# Designing a nanobody against a STAS domain-containing protein

Our target is a STAS domain-containing protein from Candidatus Falkowbacteria.

Target sequence: MIKLSRKEIDMHSIPMEERGDIVILRLDGPLDPAHANALQHYLAILLTAGWKKVIIDMNEVSAILSYGCGTLTHLIKEAKQNGMQMKFFGFQPEPKAVLERNNIDKILPCYATEEEAIASFSS

Starting nanobody, numbered sequentially along the chain: QVQLQESGGGLVQPGGSLRLSCAASGSLSDFATDGWYRQAPGKQRELVAAIFRLERKVYADSVKGRFTISRDNAKNTVYLQMNSLKPEDTAVYYCTARGGGSAGFYWGQGTQVTVSS

A model of the two together, with the target as the first chain:
Amino acid sequence: MIKLSRKEIDMHSIPMEERGDIVILRLDGPLDPAHANALQHYLAILLTAGWKKVIIDMNEVSAILSYGCGTLTHLIKEAKQNGMQMKFFGFQPEPKAVLERNNIDKILPCYATEEEAIASFSS
Amino acid sequence: QVQLQESGGGLVQPGGSLRLSCAASGSLSDFATDGWYRQAPGKQRELVAAIFRLERKVYADSVKGRFTISRDNAKNTVYLQMNSLKPEDTAVYYCTARGGGSAGFYWGQGTQVTVSS
């Protein structure tokens, strides 16, 4: 059996950072099918592990493809159904315009900065 | 650059046990090993176990009660204790590590576990 030197399943593995009871997922690159599937995979892991506060970092997301809006909507609904608060920050202008054209900006809890997103959990 | 070194794989009879270890080393001090995946021939790589902060562990349904993940933070090493092994557990097992911020996500090269009757 030939040994793999690095994993190549799901080329869009998502960096994850734990900040107290908050997890931050840092997306990098376009929100294409592979990236969306990776995000769904890690969300399932986080839900199973009992995480209730998740922030999605969009600073490095260069594009949201045709079904990416549906993916984001689905993830927010699934998180809410399981008692998880999912929040976003750092949308680039082009991805933000895509959300606005699809009327998704109104249902996403969006913030300008990481600090603002974190602070939003403290009311 | 982070390097992950898996060890502890091998050939074992059904019902046997193996303990996998994965240590992270390299130029970035913020990396932490955090999990194990496996891939059998012709199948997709699947999560086996992941470990987060205290009391937060995740196991695939197929290994619950048989496998235990643990971590030694001082050695930056994650372990997978695999008991009651079945032929279905035969796969290449990969460990993972994550860094804070932009440090990234890394996979090991994998270690073969073969459970043969």

Nothing here has been tested at the bench: structures and outcomes alike are a model's predictions.

## Along the target's helix

We begin with four mutations in the binder: arginine in place of Leu54, alanine in place of Val58, aspartate in place of Gly104 and glutamine in place of Phe105. The design ranks better and becomes the baseline, our best so far, on which we build.

In CDR2, the smaller Ala58 still rests against Thr48 and Ala49 of the target's helix. In CDR3, Phe105 lay against target Ser13, whereas glutamine only brushes Ser13 and Tyr42. Positions 54 and 104 make no steady contact before or after. The binder shifts, perhaps because alanine needs less room, but we cannot credit any one mutation.

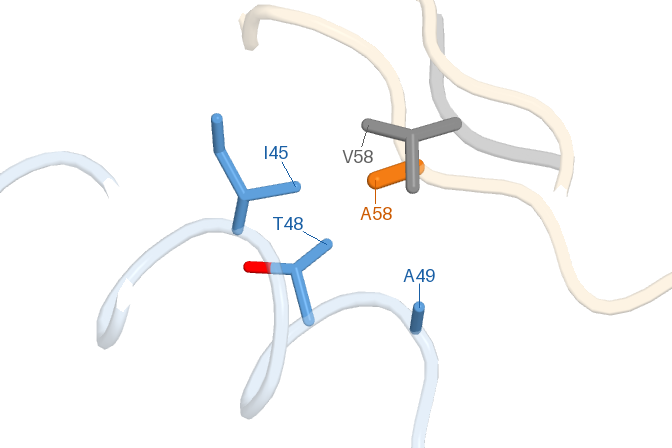
Alanine in place of Val58 near target Ile45, Thr48 and Ala49, with the old side chain gray, the new one orange and the target blue. In every panel, a dashed line is a polar contact in that particular model; the text goes by what most predictions agree on, which may be fewer bonds.

Next we try alanine in place of Phe52 and tryptophan in place of Arg98. This ranks far worse.

Look at what we remove. The Phe52 ring sits on a mostly hydrophobic target patch of Ile45, Leu46, Ala49 and Trp51, and also meets Glu18. Arg98 hydrogen-bonds to the backbone of target Ile14 and leans on Met16. The variant cannot be placed reliably, plausibly because alanine covers so little of that patch, though the bulky tryptophan may contribute.

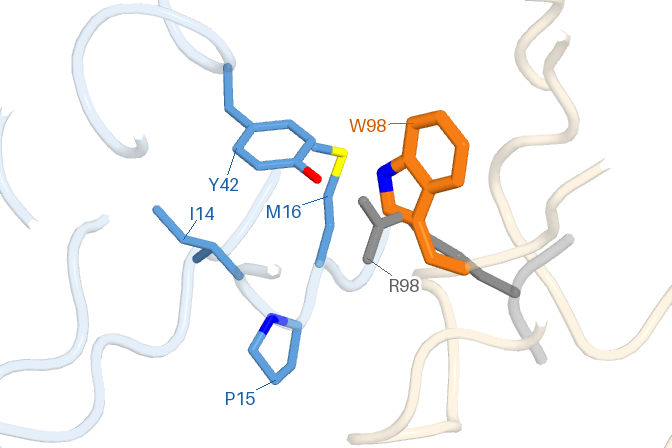
Tryptophan in place of Arg98, overlaid on the baseline near target Ile14, Met16 and Tyr42.

Back at the baseline, we put serine in place of Ala50 and asparagine in place of Tyr59, and the result ranks far worse.

Ala50 only grazed target Ile45, and Tyr59 only grazed Thr48, yet no convincing complex emerges. Such light contacts don't explain the loss; these residues may instead support the shape of CDR2.

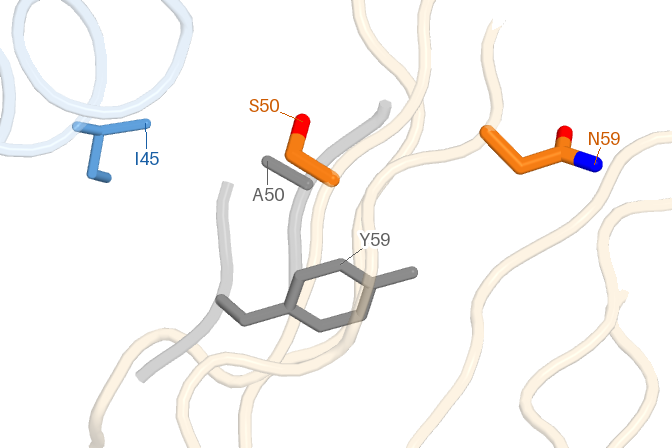
Serine in place of Ala50 and asparagine in place of Tyr59, overlaid near target Ile45.

## Between the target's strand and helix

Now take glutamate in place of Thr33, glycine in place of Phe52 and aspartate in place of Arg98. Together they rank far worse than the baseline.

The binder's position becomes uncertain. We have given up the aromatic ring and arginine's hydrogen bond, and put an acid where Thr33 skimmed target Met16 and Glu18. Repulsion from Glu18 could add to the cost of uncovering the hydrophobic patch.

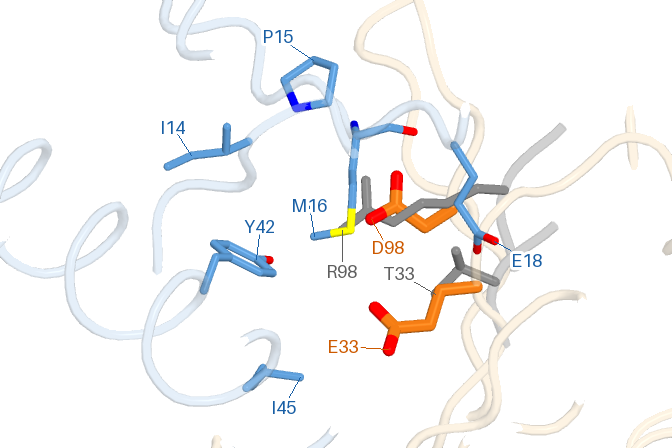
Aspartate in place of Arg98 and glutamate in place of Thr33, overlaid near target Ile14, Met16 and Glu18.

What about leucine in place of Phe52, with proline in place of Ser102? That also ranks far worse.

Leucine is hydrophobic, but lacks the flat face that phenylalanine offers the target's helix and Trp51. Ser102 had no lasting contact, though proline could restrict CDR3. Either might explain why no dependable arrangement appears.

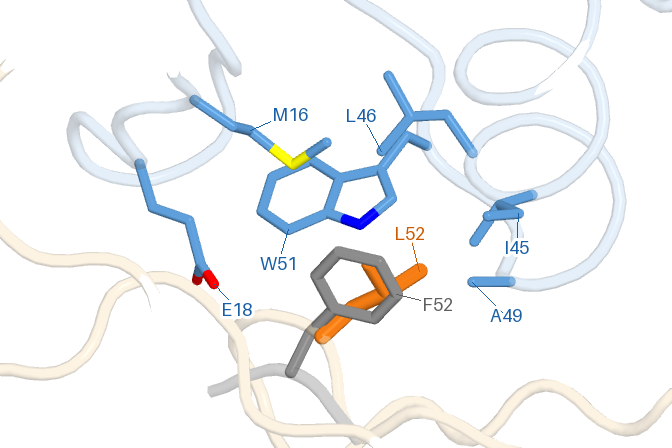
Leucine in place of Phe52, overlaid among target Ile45, Leu46, Ala49 and Trp51.

The next trial has glycine in place of Ala50 and threonine in place of Ser102. It ranks far worse, and we keep the baseline.

Between them, the original residues offered only a light touch on target Ile45, so contacts cannot tell us why the placement becomes unreliable. Glycine might loosen the strand leading to the binder's Phe52.

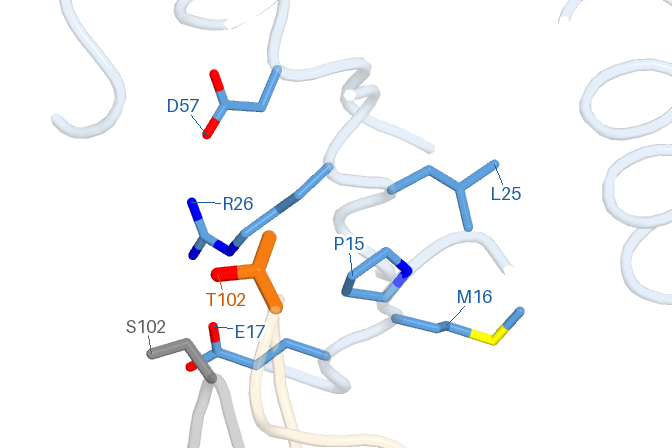
Threonine in place of Ser102, overlaid near target Pro15, Met16 and Glu17.

Pairing tyrosine in place of Arg56 with that same threonine in place of Ser102 also gives a design that ranks far worse.

Arg56 lay against target Trp51, and arginine's flat, positive tip generally suits an aromatic ring. Tyrosine may be too rigid to substitute, but we have no trustworthy structure, and the threonine could be responsible too.

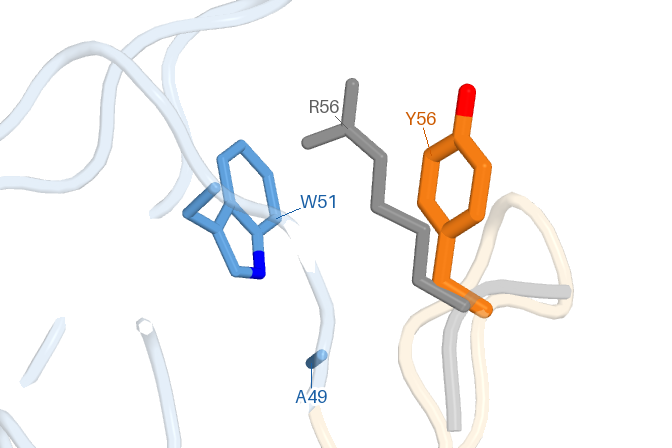
Tyrosine in place of Arg56, overlaid beside target Ala49 and Trp51.

## CDR2, CDR3 and the target's Ser13 to Glu18 stretch

Here we introduce glutamate in place of Ala50, lysine in place of Tyr59, tryptophan in place of Arg98 and proline in place of Gly101. The combination ranks far worse.

Charges arrive where the binder brushed target Ile45 and Thr48, arginine's bond to Ile14 is removed, and a previously noncontacting loop position stiffens. With no clear docking, we can only suspect that burying an acid beside Ile45 is part of the cost.

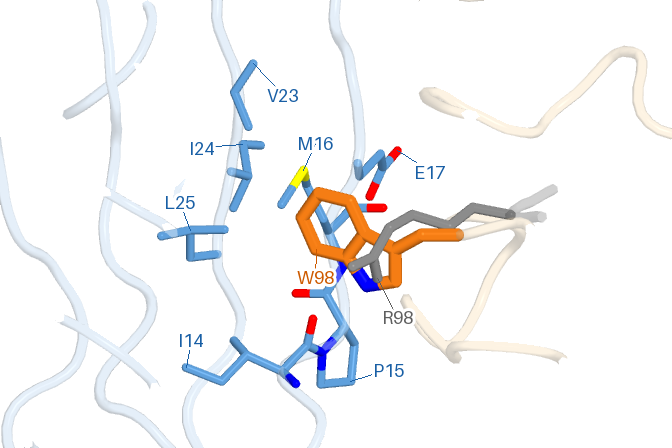
Tryptophan in place of Arg98, overlaid near target Ile14, Pro15, Met16 and Leu25.

Then come threonine in place of Lys57 and glycine in place of Arg98. This pair ranks better, and we carry both forward.

Lys57 grazed target Thr48 and Ala49; threonine grazes only Ala49. Gly98 gives up arginine's contacts with target Ile14 and Met16 and just reaches Ser13 and Tyr42. Meanwhile, the binder moves. Its Ala32 and Phe52 now press on target Met16, and its Leu47 on Thr48, while its Arg45 and Arg53 stop resting against target Ile9 and Glu18, respectively. Removing the long side chain may let CDR3 settle closer, for Gly99 in this baseline bonds to target Met16, backbone to backbone. Evidently Arg98 is dispensable.

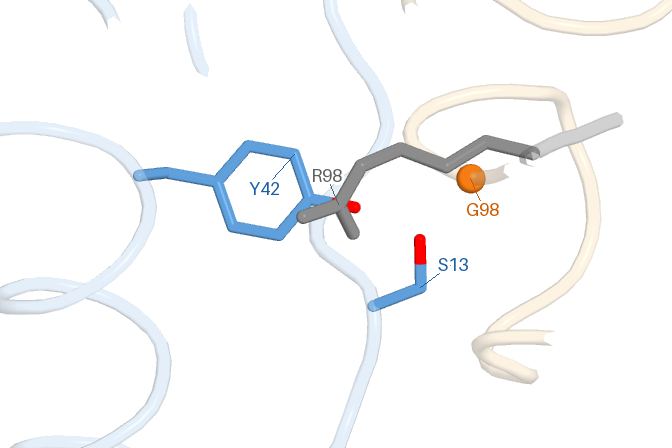
Glycine in place of Arg98 near target Ser13 and Tyr42, with the old binder laid onto the new pose.

From there we try leucine in place of Phe52, lysine in place of Arg53, alanine in place of Gly98 and tyrosine in place of Gly99. The variant ranks far worse.

It finds no definite seat. Arg53's hydrogen bond to target Glu18 used its backbone, which lysine retains. Likelier culprits are the missing ring and the added bulk in CDR3, where Gly99's backbone bonded to target Ser13, Met16 and Tyr42.

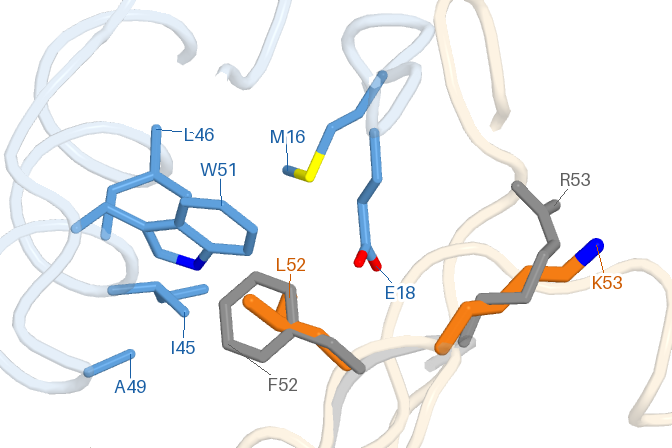
Leucine in place of Phe52 and lysine in place of Arg53, overlaid near target Met16, Glu18 and Trp51.

With glutamine in place of Thr57, phenylalanine in place of Tyr59 and proline in place of Asp104, the design again ranks far worse.

The old residues made only glancing contact with target Ala49, Thr48 and Ser13, respectively, which leaves the unsettled complex unexplained. Proline might bend CDR3 unfavorably here.

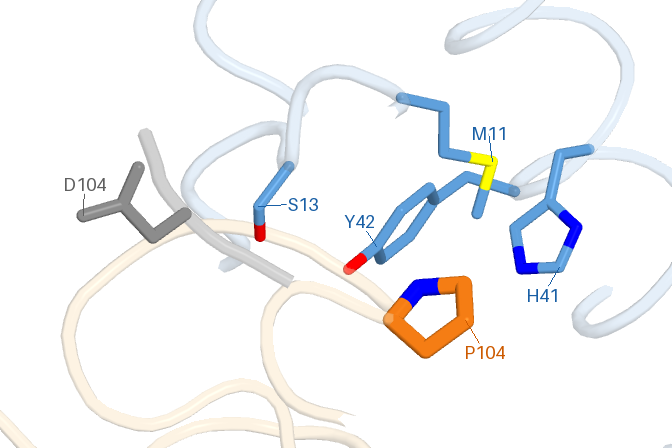
Proline in place of Asp104, overlaid near target Ser13, His41 and Tyr42.

Suppose we put tryptophan in place of Phe52 and isoleucine in place of both Gly99 and Gly100. That ranks far worse as well.

Tryptophan may overfill phenylalanine's space between target Met16 and the helix. Branched isoleucines could also distort the segment where Gly99 made its backbone bonds and Gly100 skimmed target Ser13, Pro15 and Met16. Without a reliable placement, both ideas remain inferences.

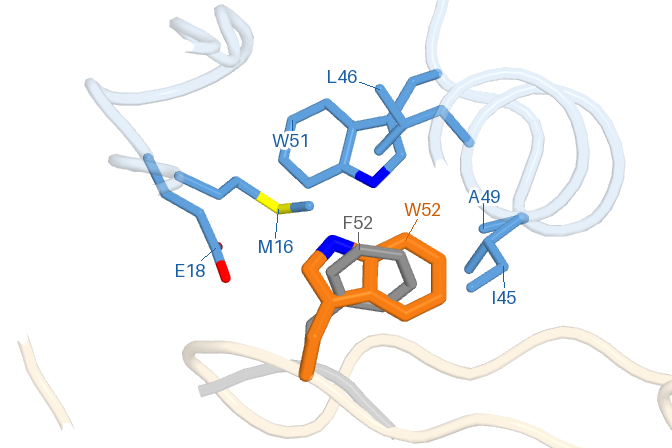
Tryptophan in place of Phe52, overlaid among target Met16, Ile45, Ala49 and Trp51.

Now consider valine in place of Asp34, valine in place of Gly101 and proline in place of Ala103. These rank better and join the baseline.

The contacts hardly change, so they don't tell us why. Position 34 still has no steady partner, position 101 still brushes target Pro15, and Pro103 keeps the backbone hydrogen bond with target Ser13. Proline's carbonyl can accept such a bond, and its ring may steady the loop.

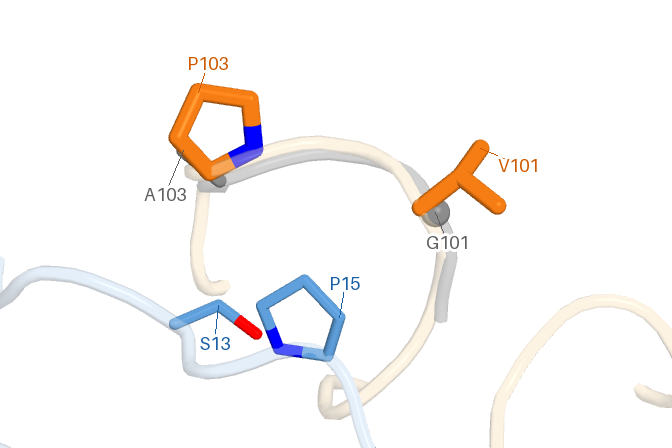
Proline in place of Ala103 and valine in place of Gly101, beside target Ser13 and Pro15.

## The end of the target's helix and its Met16

We next test leucine in place of Ala58 and glutamine in place of Pro103. Against the new baseline, this ranks far worse.

Ala58 fitted against target Thr48 and Ala49, where leucine may be too large. Glutamine could keep the backbone bond to target Ser13, but lacks proline's rigidity. The predicted complex is too uncertain to distinguish these explanations.

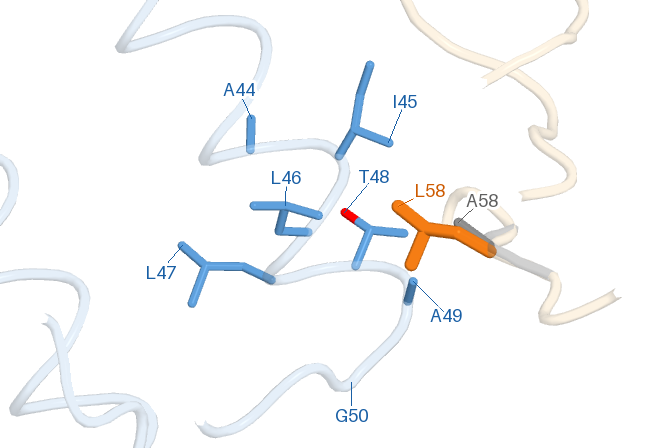
Leucine in place of Ala58, overlaid near target Ile45, Thr48 and Ala49.

Another trial combines serine in place of Ala32, leucine in place of Arg56, tyrosine in place of Gly99 and arginine in place of Asp104. It, too, ranks far worse.

Arg56 hydrogen-bonded to the backbone of target Ala49 and Gly50 while lying on Trp51, and leucine's side chain cannot make those bonds. We also add polarity where Ala32 met target Met16, put a ring on the backbone-bonding position 99, and reverse a charge near target Ser13. Any of these could explain why the binder has no clear position.

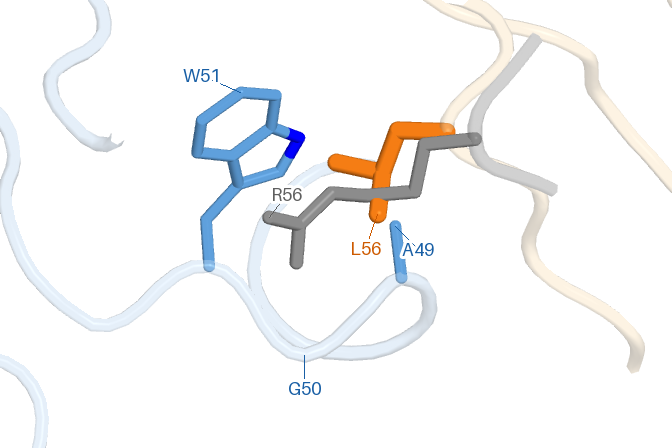
Leucine in place of Arg56, overlaid beside target Ala49, Gly50 and Trp51.

We return to the baseline with glycine in place of Glu55 and glutamate in place of Gly99. The result ranks better, and both mutations stay.

Position 55 has no steady contact either way. Glu99 keeps the backbone pairing with target Met16 but loses the bonds to Ser13 and Tyr42. As the binder shifts, its Val101 settles onto target Met16 and Tyr42, and its Arg54 backbone bonds to target Glu18. In exchange, binder Thr33, Leu47 and Phe52 ease off target Met16, Thr48 and Ile45, respectively. Valine's new hydrophobic contacts may outweigh those losses, and position 99 can evidently carry a side chain.

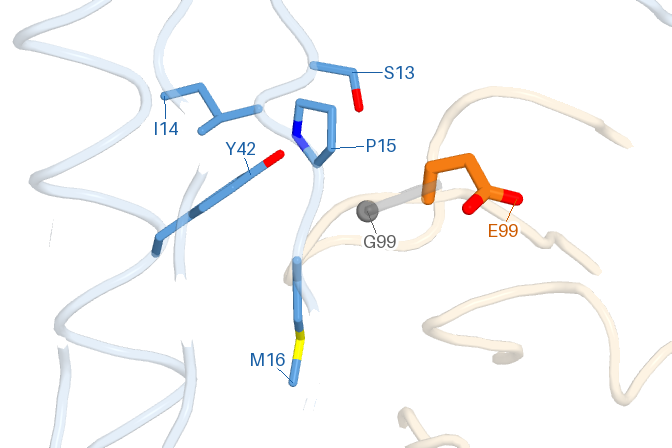
Glutamate in place of Gly99, near target Ser13, Met16 and Tyr42.

## The whole interface

That design is our overall best, ranking far better than the start, with a confidently predicted interface.

Final sequence: QVQLQESGGGLVQPGGSLRLSCAASGSLSDFATVGWYRQAPGKQRELVAAIFRRGRTAYADSVKGRFTISRDNAKNTVYLQMNSLKPEDTAVYYCTAGEGVSPDQYWGQGTQVTVSS

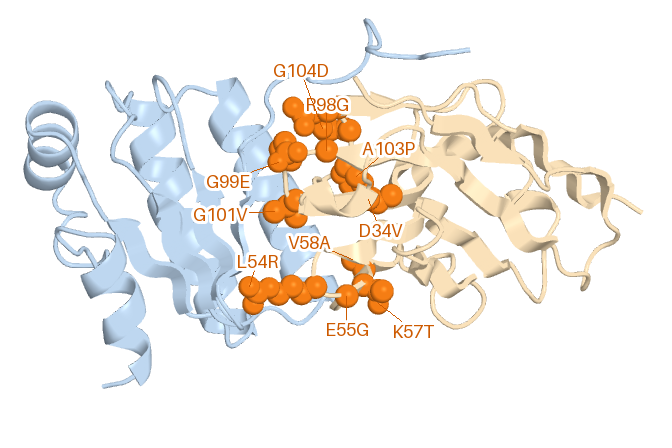
The final complex, with the target pale blue, the binder pale orange and side chains that differ from the start as orange spheres.

So what does this target want? Since mutations always came in groups, our reading of each position is provisional. The predictions favor hydrophobic cover for the target's Met16 and neighboring helix. The binder supplies it with Phe52 on Met16 and Ala49, Val101 on Met16, Tyr42, Ile45 and Leu46, Leu47 on Ile45, and small alanines at 32 and 58.

Around that core, they favor hydrogen bonds involving backbone: binder positions 53 and 54 to target Glu18, position 99 to target Met16, and an arginine at 56 that reaches target Ala49 and Gly50 while resting on Trp51.

The predictions disfavor designs that replace the binder's Phe52, Arg56, Ala50 or Tyr59, or that carry leucine at 58, tryptophan at 98, or tyrosine or isoleucine at 99. In CDR3, they favor glycine at 98, glutamate at 99 and proline at 103, in a loop that brings Val101 onto the target's hydrophobic surface.